A glycine, the second of two in a row, marks an accessible strand of the target, a flavodoxin domain-containing protein from Actinomycetes. This strand and the helices on either side form the site for a 67-residue minibinder.

Target sequence: MNSTIVTTSRSPHGNTRKIADVIATELGAQIHAPGPEAATAVAAADLVGFGSGIYWMNFRRSLREFVASLPAGEGKDAFFFATSGFPQPPVLARYMDGMQQALEAKGFRVVGGFHCRGLDTMGPFGLIGGVNKSSPTASDLESAKAFAQHLAS

Starting binder sequence: MELIEIFFDDGSRAEIYPNERGNVAFVFSRNLSRARRRAVARNAMVNPRAAAPAIPGARDRRRRAAR

Computed backbone of the complex, before any changes:
Amino acid sequence: MNSTIVTTSRSPHGNTRKIADVIATELGAQIHAPGPEAATAVAAADLVGFGSGIYWMNFRRSLREFVASLPAGEGKDAFFFATSGFPQPPVLARYMDGMQQALEAKGFRVVGGFHCRGLDTMGPFGLIGGVNKSSPTASDLESAKAFAQHLAS
Amino acid sequence: MELIEIFFDDGSRAEIYPNERGNVAFVFSRNLSRARRRAVARNAMVNPRAAAPAIPGARDRRRRAAR
């Protein structure tokens, strides 16, 4: 299975990137930021993941715009993942549903999703209110690993 | 880790993996309809242990997921 992950986290310290790294390791996936290289990788993949930290009560705009710009997904399997510092379940459900709907509108078959509570240690919008020295925890990383294993099974 | 399996009469299913920190994962069978995928995802995010009662036609089963 050829797998690709598209994520907006550029920092190896970011909670989203650490989660993406764990998932990528389990799937044997490459990781790309939104852009032309990511679009080429998505076209070649059998399974594609889309993930970002949650800022301003939504996925990062660059990720949402990237998904909207993709050519038809042609039934390709997709998953999505999110990390947030202060999850509120009704709000979380709303923007997770929005990402799922966007992927399905592009013709992907959504096969799963994952949310992890996490700290964005140095994100642009998390600098003041998002510092948490313990995230992602070993338990958070274990959850991401298990999620990836369930996708592959 | 807890596993909540959601079943439907047509043999489609979903798996929900809640944990104690509020992390949630869900995975769908290939034959799960678009509407049911969205309903499962939405309810898993709101309250995973109450998802099946909120979804028409869904039944659930709880068990310990393999590690």

In the starting design, the binder's third strand lies alongside the target strand bearing G112 and G113, with backbone hydrogen bonds from binder V24, F26 and F28 to target H115, G113 and V111. The binder's first helix meets the target between L92 and E104. All structures and outcomes here are computed predictions, with nothing measured at the bench. Each variant is made from the running best, initially the starting design, and compared with it.

Under F26→Q + M45→Q, the interface with the target is predicted to become much weaker. On the binder's third strand, glutamine 26 keeps the backbone bond but loses the ring's packing against target F80, G112 and G113. On the helix, glutamine 45 still touches target L92 and H115 but gives up A93 and M96. Lost nonpolar contact is the likely cause, though the cost cannot be divided between the mutations.

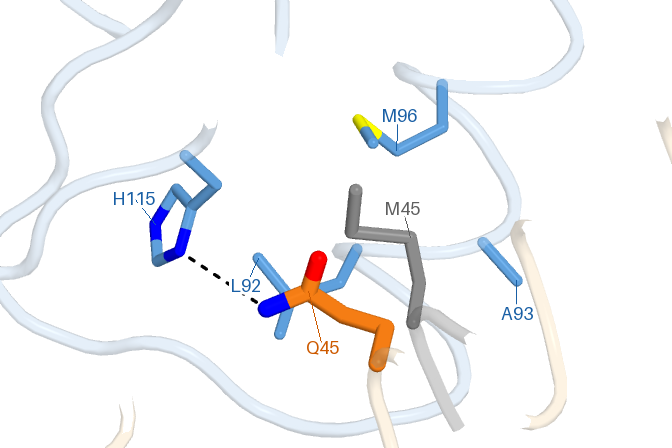
M45→Q, with the old side chain in gray, the new one in orange, and target L92, A93, M96 and H115 in blue. In every panel, a dashed line is a polar contact in that particular model; the text goes by what most predictions agree on, which may be fewer bonds.

If R30→E + R38→H is engineered into this binder, the target is expected to find it an essentially unchanged partner. Binder loop residue 30 trades a salt bridge with target D77 for one with R109, formerly a neighbor of like charge. On the helix, histidine 38 replaces the salt bridge to target D97 with hydrogen bonds to D97 and E104. These exchanges may roughly balance, and neither mutation is kept.

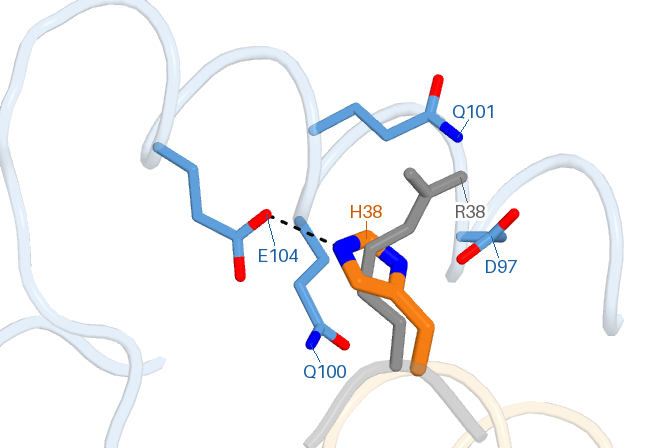
R38→H beside target D97, Q100, Q101 and E104.

Under V24→D + R38→M, predicted affinity for the target goes down. Methionine 38 still rests against target Q100 and Q101, but cannot supply arginine's salt bridge to D97 or its hydrogen bond to Q101. Aspartate 24 preserves the backbone bond to target H115, although aspartate generally suits a strand less well than valine. Either mutation could be responsible.

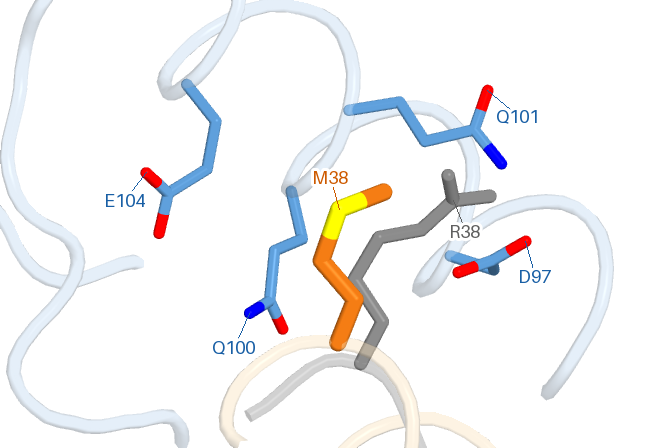
R38→M with target D97, Q100, Q101 and E104.

The next change is R21→K + V46→S, and the binder's modelled hold on the target is far looser. Binder R21 reaches from a loop to form a salt bridge with target D140, whereas lysine merely grazes target R117. On the helix, binder V46 only brushes target P89 and A93, and serine makes no lasting contact. The missing salt bridge is the most visible explanation, but this pair does not isolate it.

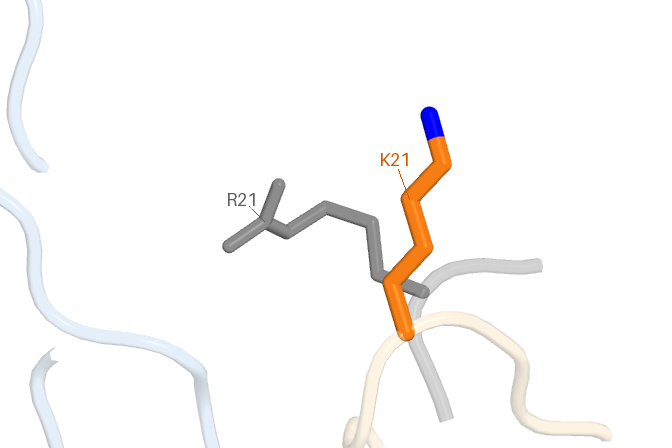
R21→K, with the old binder laid onto the new pose.

Under F28→Y, the computed interface becomes stronger. Tyrosine preserves this strand position's packing against target V110, V111 and G112, along with the backbone bond to V111. It also touches target Q100 and forms a hydrogen bond with it. The added hydroxyl appears to suit a place where nonpolar surface ends at a polar side chain. Nearby, binder F26 gains contact with target M96. This variant becomes the running best, and Y28 is carried forward.

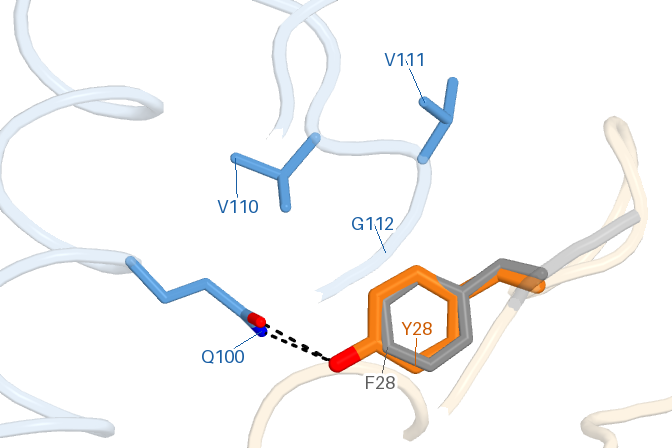
F28→Y beside target Q100, V110, V111 and G112.

If F26→T + M45→L is built into the binder, the target is predicted to find it a looser partner. Leucine 45 touches the same target residues as methionine. Threonine 26 adds a hydrogen bond to the backbone of target G113, but gives up the ring's packing against F80, M96 and both glycines. The contacts point toward the missing ring, without ruling out a cost from leucine.

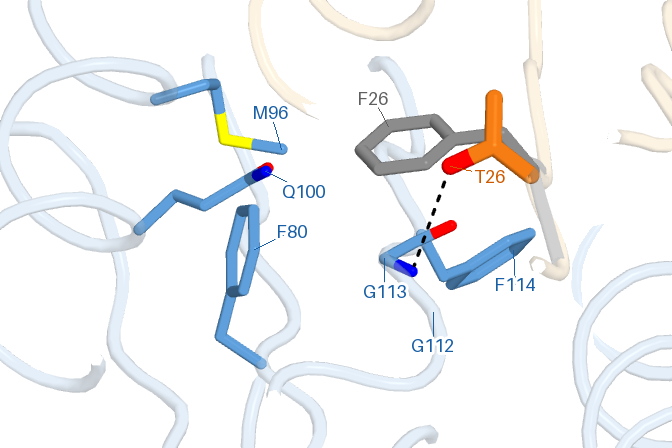
F26→T with target F80, M96, Q100, G112, G113 and F114.

Under V27→F, computed affinity goes down. Binder V27 projects from the opposite face of the third strand, toward target F147 and H150. Phenylalanine retains both and reaches target L151 as well, so the contacts alone do not explain the decline. Perhaps the larger ring is awkward to fit against this target helix while the strands stay paired.

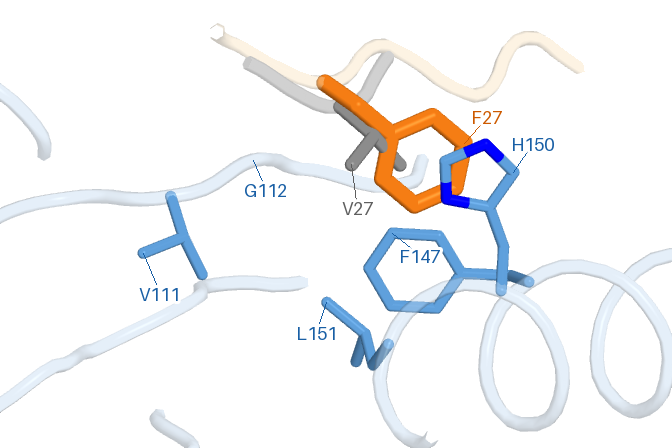
V27→F among target V111, G112, F147, H150 and L151.

With the change E20→L + Y28→E, the predicted hold on the target is much looser. Binder loop residue 20 has little contact to lose. Glutamate 28 still forms a hydrogen bond to target Q100, but loses both tyrosine's packing and the backbone bond to V111. Binder F26 also parts from target M96. A polar link to Q100 seems a poor substitute for the ring, although the loop mutation may contribute.

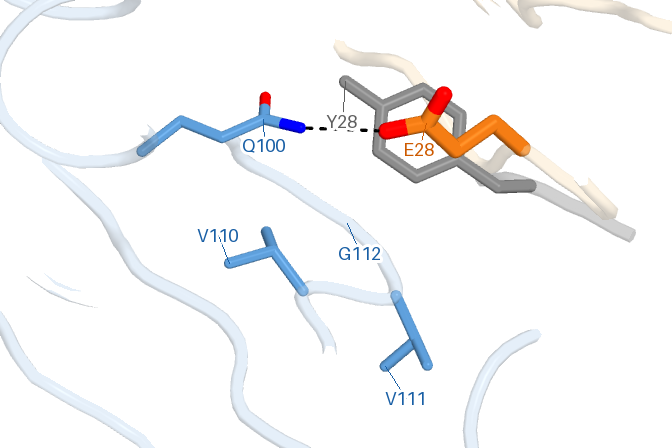
Y28→E beside target Q100, V110, V111 and G112.

Under R30→W, the interface is expected to become weaker. Tryptophan in this binder loop makes a hydrogen bond through its backbone to target R109, but the salt bridge to D77 disappears, as does the one between binder R37 and target E104. The earlier variant with glutamate here also lost both, yet gained others, including a bridge to R109. Tryptophan may fare worse because it brings no such compensation.

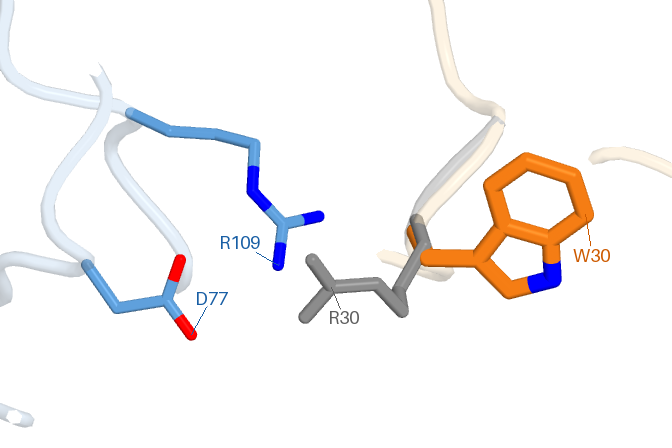
R30→W with target D77 and R109.

If R21→K alone is introduced, the target is predicted to find the binder a looser partner. Arginine forms a salt bridge with target D140 and a hydrogen bond with S135, while lysine finds no consistent partner. Since the charge is the same, arginine's reach and its several hydrogen-bond donors probably matter. The loss is smaller than with V46→S included, hinting at a cost from serine, though the backgrounds differ at binder position 28.

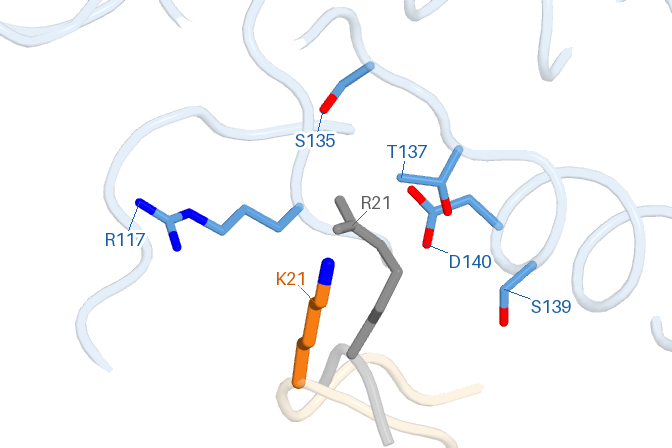
R21→K near target R117, S135, T137, S139 and D140.

Under F26→P, modelled affinity goes down sharply. A backbone bond to target G113 survives, but the packing against F80, M96 and the glycines does not. Proline also lacks an amide hydrogen and restricts the backbone, which plausibly adds a penalty in the middle of a paired strand. As with glutamine and threonine, removing the ring accompanies a poorer prediction, this time with no second mutation involved.

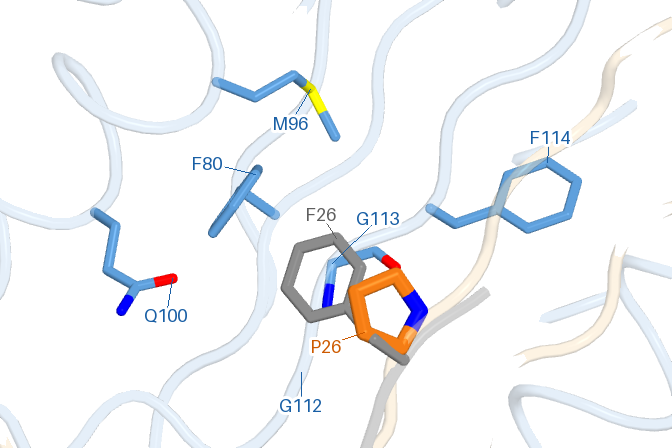
F26→P with target F80, M96, Q100, G112, G113 and F114.

The change is Y28→V, and the computed hold on the target is far looser. Valine suits a strand and keeps both the backbone bond and the contact with target V111, but no longer reaches Q100, V110 or G112. Binder F26 again loses target M96. Nonpolar character alone therefore seems insufficient here, where an aromatic ring can span several target residues.

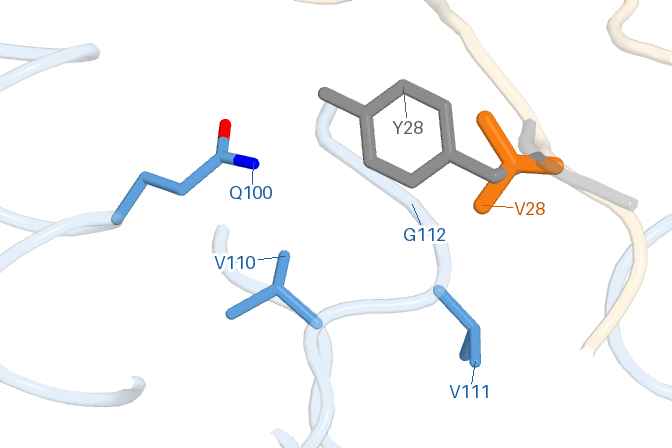
Y28→V beside target Q100, V110, V111 and G112.

Under N23→L, the predicted interface becomes weaker. At the start of the binder's third strand, asparagine forms hydrogen bonds with target D140 and the backbone of R117. Leucine lies against target F114, C116, D140 and S143, but its side chain can make neither bond. This end of the site appears to reward well-placed polar groups over broader nonpolar contact.

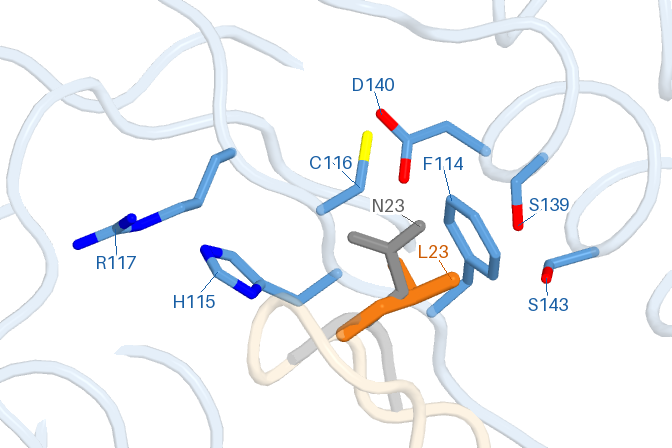
N23→L among target F114, C116, R117, D140 and S143.

If A25→L + A41→G is engineered into the binder, the target is expected to find it a much looser partner. The variant cannot be placed reliably on the target, so its contacts are unknown. In the running best, binder A25 sits against target F147, and binder A41 lightly touches target Q100. Leucine might crowd the paired strands apart and glycine might destabilize the binder's helix, but both ideas are conjecture.

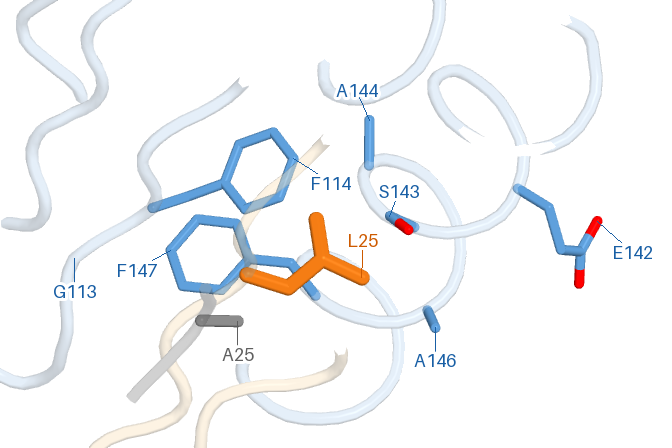
A25→L, with the variant laid onto the earlier design's pose, near target G113, F114, S143, A146 and F147.

Under N19→D + R67→Q, predicted affinity goes up. On the binder's second strand, aspartate 19 retains the hydrogen bond to target S143, despite the like charge of nearby D140. The binder's terminal residue 67 has no persistent target contact in either form. These local contacts do not explain the gain. Binder N23 and A25 now touch target F114, which may reflect closer seating, though similar contacts appear in poorer variants. Both mutations are carried into the new running best, with neither credited alone.

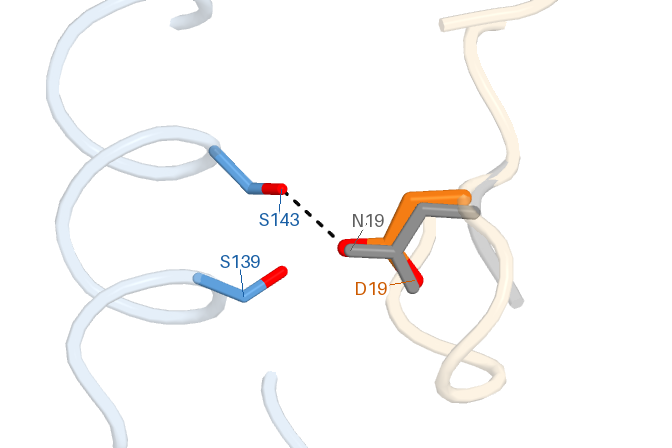
N19→D beside target S139 and S143.

With the change P18→V + V46→I, the modelled hold on the target is neither clearly tighter nor clearly looser. Binder position 18, on the second strand, makes no sustained target contact before or after. On the helix, isoleucine 46 settles against target A93, which valine only brushes, while binder A25 loses target F114 and binder R37 loses a hydrogen bond to the backbone of target V110. These small shifts may cancel, and neither mutation is kept.

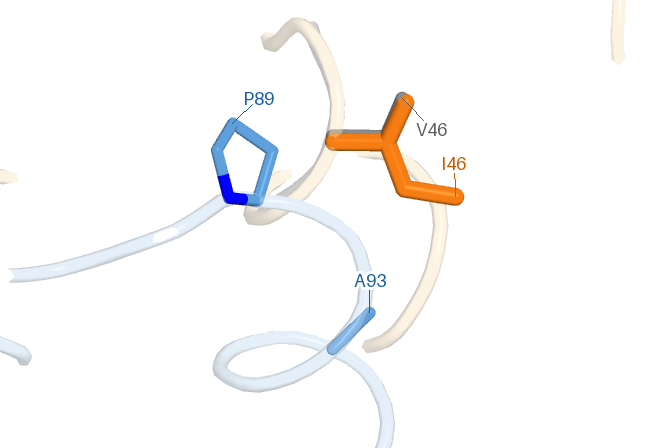
V46→I with target P89 and A93.

The best design overall carries N19→D + F28→Y + R67→Q. It is predicted to bind better than the starting design, and its interface is modelled with confidence.

Final binder sequence: MELIEIFFDDGSRAEIYPDERGNVAFVYSRNLSRARRRAVARNAMVNPRAAAPAIPGARDRRRRAAQ

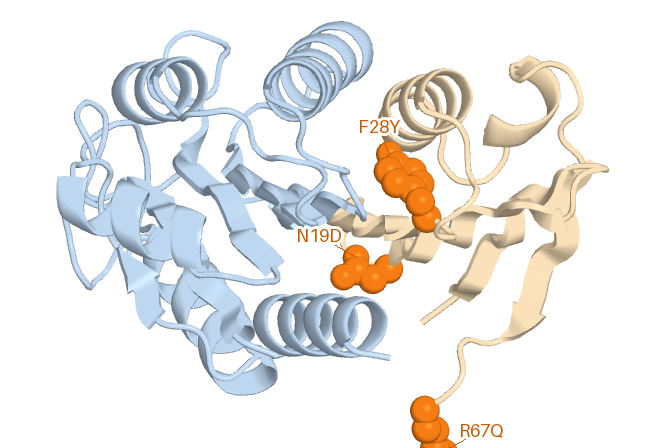
The whole final complex, with the target in pale blue, the binder in pale orange, and side chains that differ from the start as orange spheres.

For this target, the predictions favor a binder strand that pairs with the target backbone from V111 to H115 and lays aromatic rings over the glycines. Phenylalanine at binder position 26 reaches target F80 and M96, while tyrosine at 28 combines broad packing with a hydrogen bond to target Q100. On the strand's other face, the compact binder residues A25 and V27 suit target F147, with the evidence against bulk clearer at 27.

Around this core, the predictions favor specific polar partners: arginine at binder position 21 for target D140, asparagine at 23 for D140 and the R117 backbone, and probably a side chain at 30 that can form a salt bridge. Paired mutations suggest, less firmly, a polar or positive residue at binder position 38 facing target D97 and a nonpolar one at 45 facing L92, A93 and M96. Binder D19 and Q67 are supported only together. The changes to avoid are removing either ring, putting proline in the pairing strand, enlarging its small side chains, and replacing the flanking polar residues with ones that cannot make comparable bonds, even when the charge is preserved.